Review of a helical minibinder against a Streptomyces anti-sigma factor antagonist

The starting design was an 80-residue minibinder that laid its first and third helices against a mostly helical surface of the target, an anti-sigma factor antagonist from Streptomyces.

Target sequence: MGKDQASRGEERVADTAETNEQAEPDRLSVTRSVVDGVTVVTVTGEVDHHTSGTLRQALTPADPDGACTVADLSGVPFMDSSGINVLIAGHQAHGPTGWLRLAGVRRPVLRTLEIVGLTPLLPCYPSVRDALAG

Starting binder sequence: SLEELEEAFERFLDELEDELKDFLREVPGASEEEFAERLKAFKAEQYERARRFSGLDPRRVRREMRSQFDAVEFYFAMNQ

This is the structural model for those sequences.
């Protein structure tokens, strides 16, 4: 009982369909897609020490040359310092010819980004569409 | 009204963010002990000011304030 993490939520855990990694048993869902050559990482749930590693992998481009990523954070109600670290690492992993942009950042998370001075490095947009248009 | 209280809380959080940024500009060179003592005093002052929001969900009020304080602690640790 509880050993099959992929089936614990029964059929509703379809978010792991694209993954070649182990099923994510925690409260974070991360999916990737590509829109016009831009990687869109959709994040739902809380980011903390238990969940941040999954996000870190998703925000690290396989080829950093010219890599462009939008992190859709509209589903993220809370992020602690481990999540902030992941965003910093993601920014650094995109080279000078690429970028990491944030979409749909909720007010509690936005305030923490502003306090730590990250908004100049990680532009925040109201939506994925706006972030893609840049 | 409840709407006015919500709006006042959002303004309080915006002011708190600005005050925390000022706090971080005033602590360069502080020891970890000095920083922790100053932040503890600042938190106590802000929680006292926040008592006027008792008509809002106390878990929400606490979480939103705590997330800002945690960001300041993280920033200080990263810059030592």

On helix 1, the binder's Glu10 and Asp14 formed salt bridges with target Arg107 and Arg111, while Leu13, Glu17, Leu20 and Lys21 lined the stretch formed by target Arg111, Glu114 and Ile115. On helix 3, binder Arg63 paired with target Glu46 and leaned on target Phe78. The binder's Gln68, Ala71 and Tyr75 together covered target Arg111, Thr112, Ile115 and Val116, and its Phe74 rested on target Ser81, Ile84, Asn85 and Ile88.

All structures and outcomes here came from computational prediction, and none was measured in an experiment. Each variant was made by mutating the incumbent, meaning the best binder up to that point, and was compared with it.

1. The mutation p.Arg63His, on helix 3, ranked worse than the starting design, which remained the incumbent. Arginine had reached target Glu46 with its charged tip while lying against target Phe78. Histidine, shorter and mostly neutral, held no stable contact, and binder Gln68 also slipped off target Arg111. The position appeared to need reach, positive charge or both.

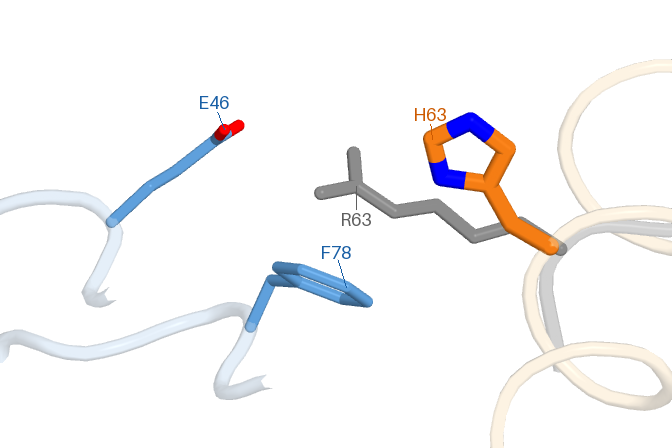
The p.Arg63His site with target Glu46 and Phe78, showing the old side chain in gray, the new one in orange and target residues in blue. Dashes in these pictures mark polar contacts in a single prediction; the text follows the consensus of the predictions, so the two can differ.

2. On the same helix, p.Phe74Ile came out ahead in the prediction and became the incumbent. Isoleucine kept the contacts with target Ser81 and Ile84, gave up Asn85 and Ile88, and reached Val116. Binder Asp70 settled against target Ser81, while binder Glu17 stopped packing against target Glu114. A compact, branched side chain may have fitted between the two target helices better than a flat ring.

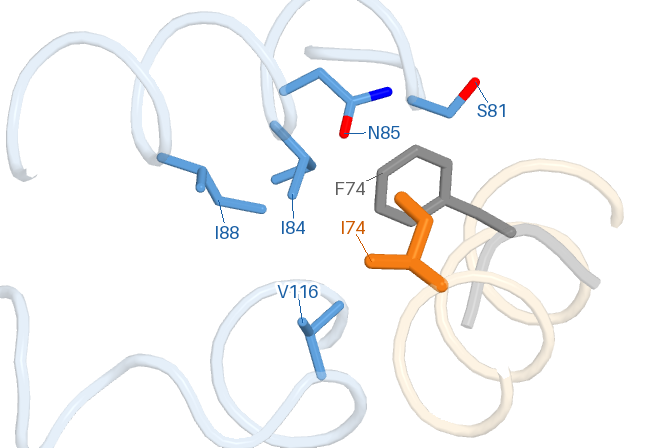
The p.Phe74Ile site with target Ser81, Ile84, Asn85, Ile88 and Val116.

3. Together, p.Gln68Glu + p.Ile74Tyr were computed to be strongly unfavorable and were dropped. Binder Glu68 kept its neighbors and added a salt bridge to target Arg111, and binder Tyr74 added a hydrogen bond to target Asn85. However, binder Asp70 left target Ser81, and Glu17 again pressed against target Glu114. The new polar bonds may not have repaid the cost of a bulky ring or a partly buried charge, but neither mutation was tested alone.

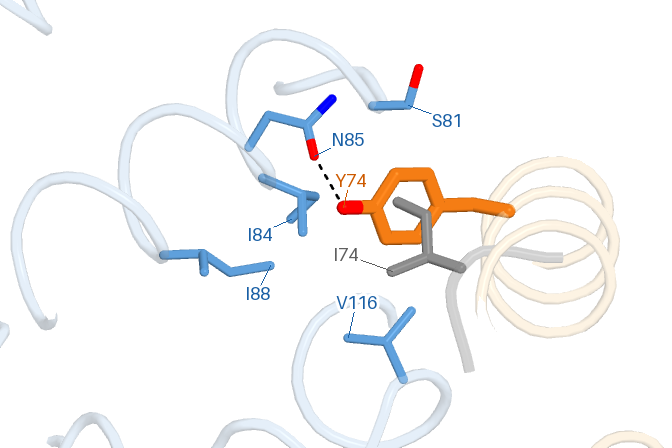
The p.Ile74Tyr site with target Ser81, Ile84, Asn85, Ile88 and Val116.

4. The helix 1 mutation p.Glu17Asp was predicted to diminish binding and was not kept. Like glutamate, aspartate lay against target Arg111 and Ile115, with its negative charge still near target Glu114. Binder Lys21 lost its packing against that glutamate, while binder Val72 gained contact with target Ile115. Shortening the side chain thus left the likely repulsion in place, and aspartate's poorer suitability for helices may have added a cost.

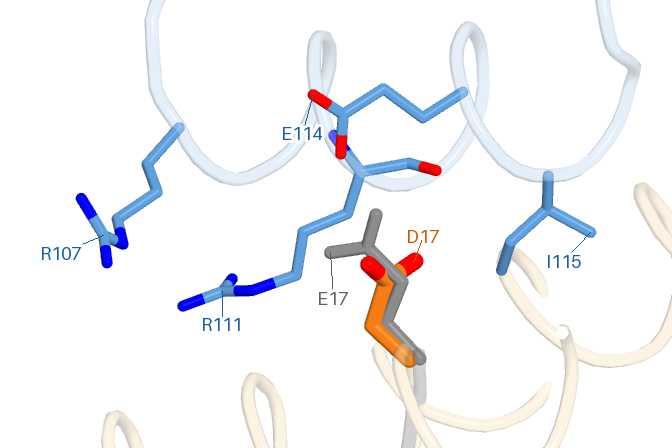
The p.Glu17Asp site with target Arg107, Arg111, Glu114 and Ile115.

5. With p.Glu64Gln, on helix 3, the design ranked better, and this variant took over as incumbent. Glutamate had only grazed target Phe78 and Pro108, and glutamine did much the same while also brushing Pro77. So small a change in contacts did not explain the gain. Possibly a neutral amide was easier than a carboxylate to place beside this nonpolar patch.

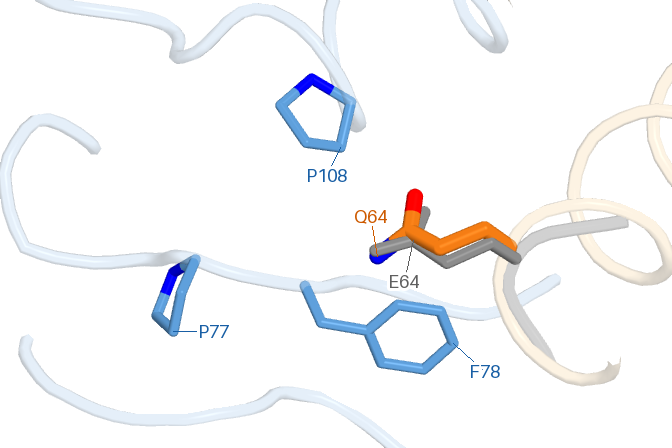
The p.Glu64Gln site with target Pro77, Phe78 and Pro108.

6. At the same position, p.Gln64Tyr was predicted to be harmless but no improvement, so glutamine stayed. The ring made fuller contact with target Phe78 and Pro108 than the amide had. That two such different neutral residues ranked alike suggested that losing the negative charge mattered more here than adding packing.

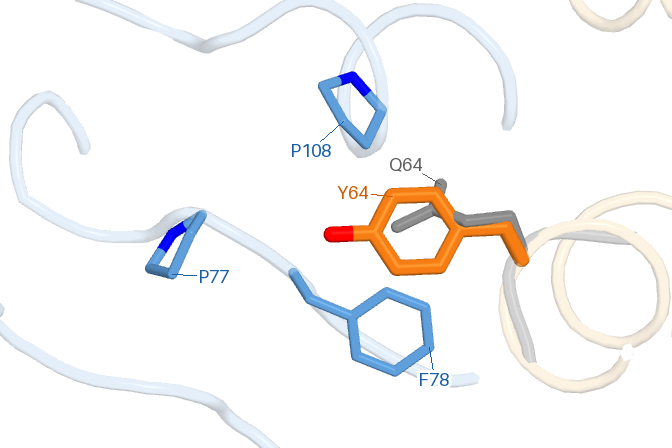
The p.Gln64Tyr site with target Pro77, Phe78 and Pro108.

7. The reversion p.Ile74Phe came out far behind in the prediction, and isoleucine was retained. Phenylalanine kept target Ile84 but traded Ser81 and Val116 for Asn85 and Ile88, and binder Asp70 lost its hold on target Ser81. This largely mirrored variant 2, now with Gln64 present, and supported the inference that the ring kept this part of helix 3 from seating closely.

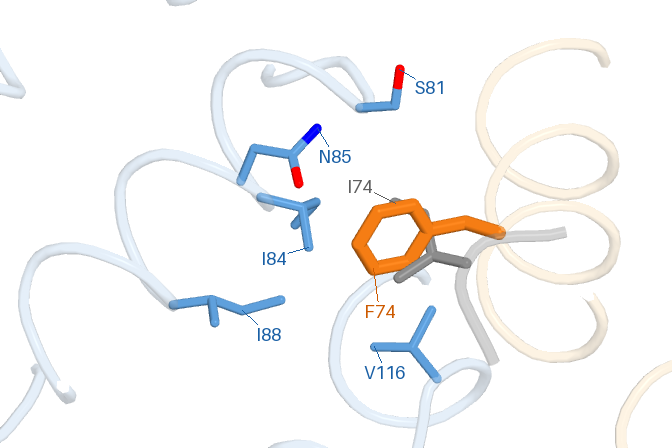
The p.Ile74Phe site with target Ser81, Ile84, Asn85, Ile88 and Val116.

8. The mutation p.Arg63Leu ranked much worse and was discarded. Leucine still lay against target Phe78 but could not form the salt bridge to target Glu46. Binder Arg59 took up that pairing and binder Ser67 gained a hydrogen bond to target Thr112, while binder Lys21 lost its salt bridge to target Glu114. Nonpolar contact and a substitute charge from a turn away apparently could not replace an arginine that supplied both.

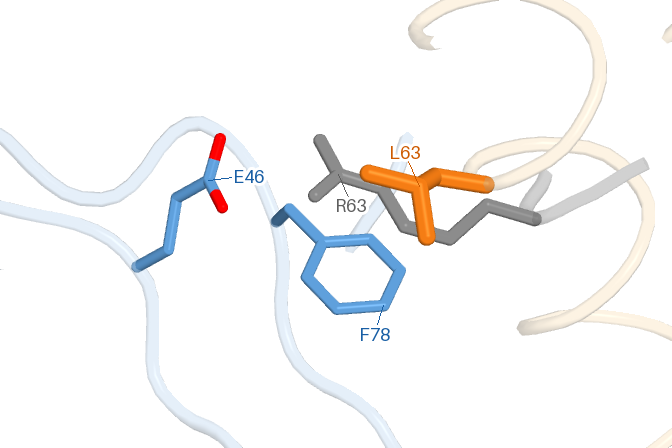
The p.Arg63Leu site with target Glu46 and Phe78.

9. On helix 1, p.Asp14Glu was predicted to diminish binding sharply, leaving the incumbent unchanged. Aspartate had bridged to both Arg107 and Arg111 of the target, whereas glutamate only skimmed Arg111. Binder Glu10 also lost a backbone hydrogen bond with target Arg111, and binder Leu20 came away from target Ile115. Since the charge was the same, the extra methylene probably carried the carboxylate out of position and disturbed the helix's seating.

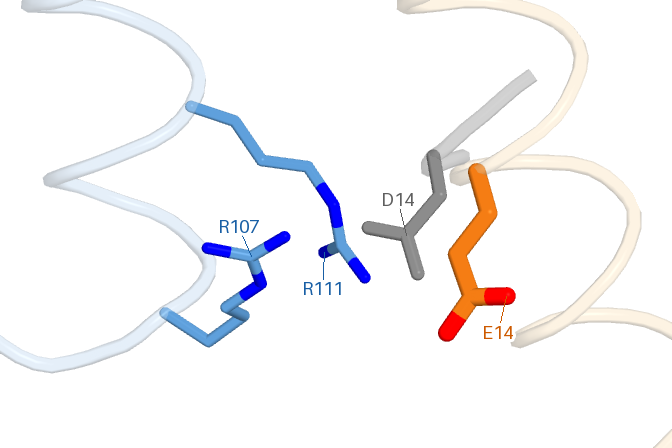
The p.Asp14Glu site with target Arg107 and Arg111.

10. The helix 3 combination p.Asp70His + p.Ile74Val was computed to be highly unfavorable and was set aside. Binder His70 made only glancing contact with target Ser81, where aspartate had sat firmly. Binder Val74, one carbon smaller than isoleucine, kept target Ser81 and Val116 but no longer reached Ile84. The salt bridge from binder Lys21 to target Glu114 also disappeared. An underfilled hydrophobic site was a plausible cause, though the two mutations could not be separated.

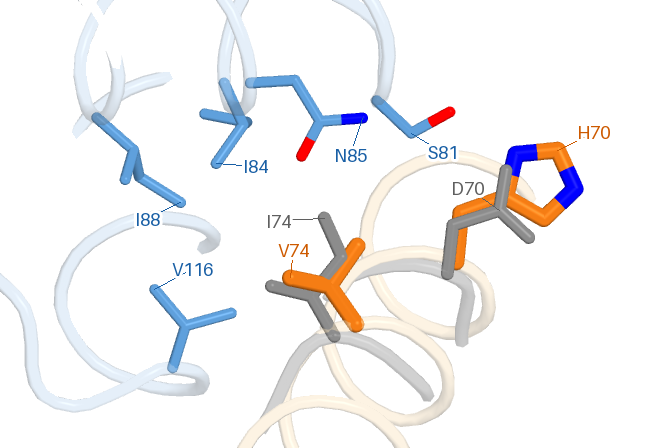
The p.Asp70His + p.Ile74Val sites with target Ser81, Ile84, Asn85, Ile88 and Val116.

11. The variant p.Glu17Leu + p.Ile74Phe ranked worse and was not carried forward. Binder Leu17 removed the like charge beside target Glu114 and lay across target Arg111, Glu114 and Ile115. Binder Phe74 shifted toward target Asn85 and Ile88, keeping Val116 but leaving Ser81 and Ile84. The binder's Leu20, Lys21 and Ser67 lost their packing against target Ile115, Glu114 and Phe78, respectively. The setback was milder than with phenylalanine alone in variant 7, hinting that leucine offset part of it, but leucine was never tried beside Ile74.

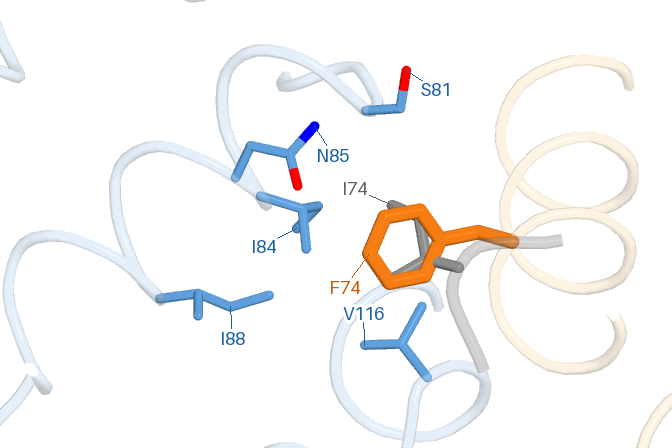
The p.Ile74Phe site in this double variant, with target Ser81, Ile84, Asn85, Ile88 and Val116.

12. Near the end of helix 3, p.Met78Leu left the ranking essentially unchanged, and methionine stayed. It had made light contact with target Ile88, Val116 and Leu118, and leucine brushed Ile88 and Val116 only. This edge of the hydrophobic surface seemed to accept either nonpolar side chain.

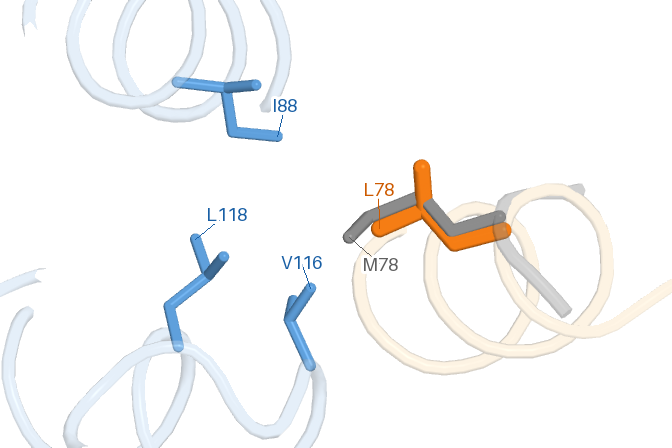
The binder's p.Met78Leu site with target Ile88, Val116 and Leu118.

13. On helix 1, p.Glu10Thr was computed to be neutral and was not adopted. Glutamate had made a salt bridge and a backbone hydrogen bond with target Arg111, which threonine scarcely reached. Giving these up cost nothing evident, perhaps because binder Asp14 already supplied that arginine with a partner. Set beside variant 9, this suggested that salt bridges to the same residue could differ greatly in value.

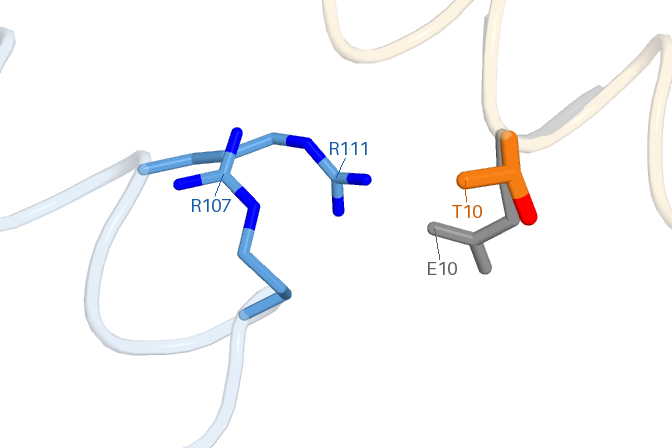
The p.Glu10Thr site with target Arg107 and Arg111.

14. Jointly, p.Leu24Asn + p.Tyr75His were predicted to boost binding, and both entered the incumbent. On helix 1, leucine had been only at the fringe of target Ile115, whereas asparagine formed a hydrogen bond to that residue's backbone. On helix 3, histidine rested on target Val116 as tyrosine had. An amide is well suited to satisfying exposed backbone near the end of a helix, but the gain could not be assigned to either mutation alone.

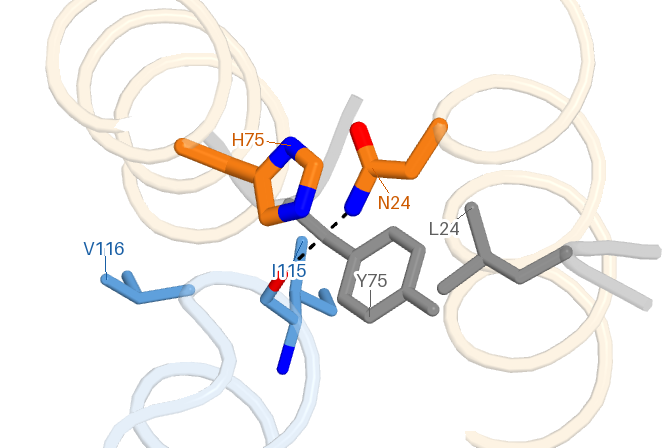
The p.Leu24Asn + p.Tyr75His sites with target Ile115 and Val116.

15. The helix 3 mutation p.Gln68Met came out level in the prediction, so glutamine was kept. Methionine lay against target Arg111 and Ile115 just as glutamine had, and binder Gln64 moved into firmer contact with target Pro108. The position seemed to use the length of an unbranched, neutral side chain more than the chemistry of its tip.

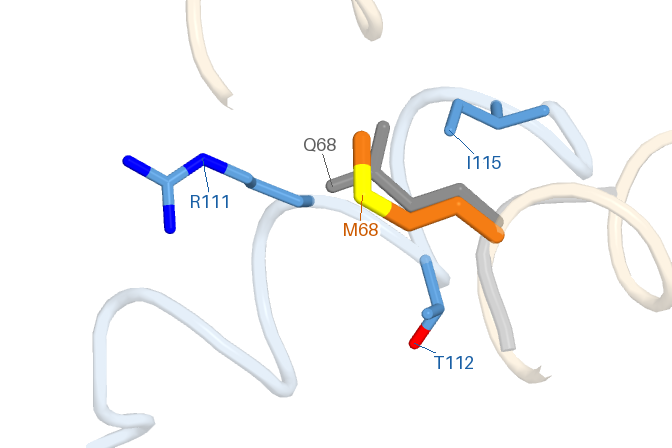
The p.Gln68Met site with target Arg111, Thr112 and Ile115.

16. The mutation p.Arg63Phe was predicted to be very harmful and was rejected. Arginine had engaged target Glu46 and Phe78, but with phenylalanine the binder could not be placed reliably, so no new contacts could be interpreted. Like histidine and leucine, it lacked the long, positively charged side chain that this site appeared to prefer.

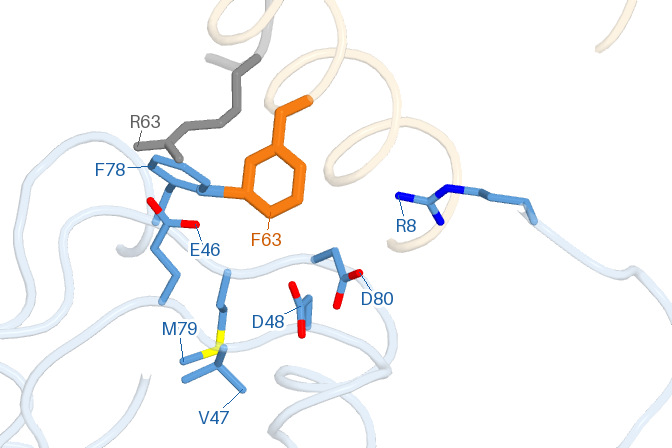
The p.Arg63Phe site with target residues including Glu46, Asp48, Phe78 and Met79.

The best design overall came from variant 14 and carried p.Leu24Asn + p.Glu64Gln + p.Phe74Ile + p.Tyr75His. It ranked far better than the starting design, and its interface was predicted with confidence.

Final binder sequence: SLEELEEAFERFLDELEDELKDFNREVPGASEEEFAERLKAFKAEQYERARRFSGLDPRRVRRQMRSQFDAVEIHFAMNQ

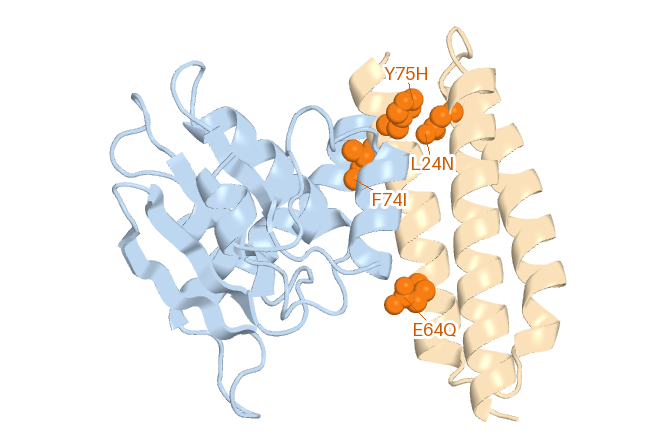
The final complex, with the target in pale blue, the binder in pale orange and side chains that differ from the start as orange spheres.

For this target, the predictions favored a hydrophobic center held between two charged anchors. One anchor was binder Arg63, pairing with target Glu46 and lying on target Phe78. The other was binder Asp14, whose short side chain met target Arg107 and Arg111. In the center, they favored isoleucine at binder position 74, against target Ser81, Ile84 and Val116, with binder Asp70 also on Ser81. Target Ile115 was enclosed by the binder's Glu17, Leu20, Gln68, Ala71 and Val72, and binder Lys21 paired with neighboring target Glu114.

Around that center, the predictions favored a neutral residue at binder position 64 and, as a pair, Asn24 at the backbone of target Ile115 with His75 on target Val116. Binder positions 10, 68 and 78 tolerated threonine, methionine and leucine, respectively. The changes they disfavored in the binder were uncharged replacements for Arg63, a longer acid at 14, a shorter acid at 17 and phenylalanine at 74. Tyrosine and valine at 74 also fared badly, though only alongside other mutations. Added contacts alone were a poor guide to predicted binding, which appeared to depend more on side-chain length, shape and charge at a few positions.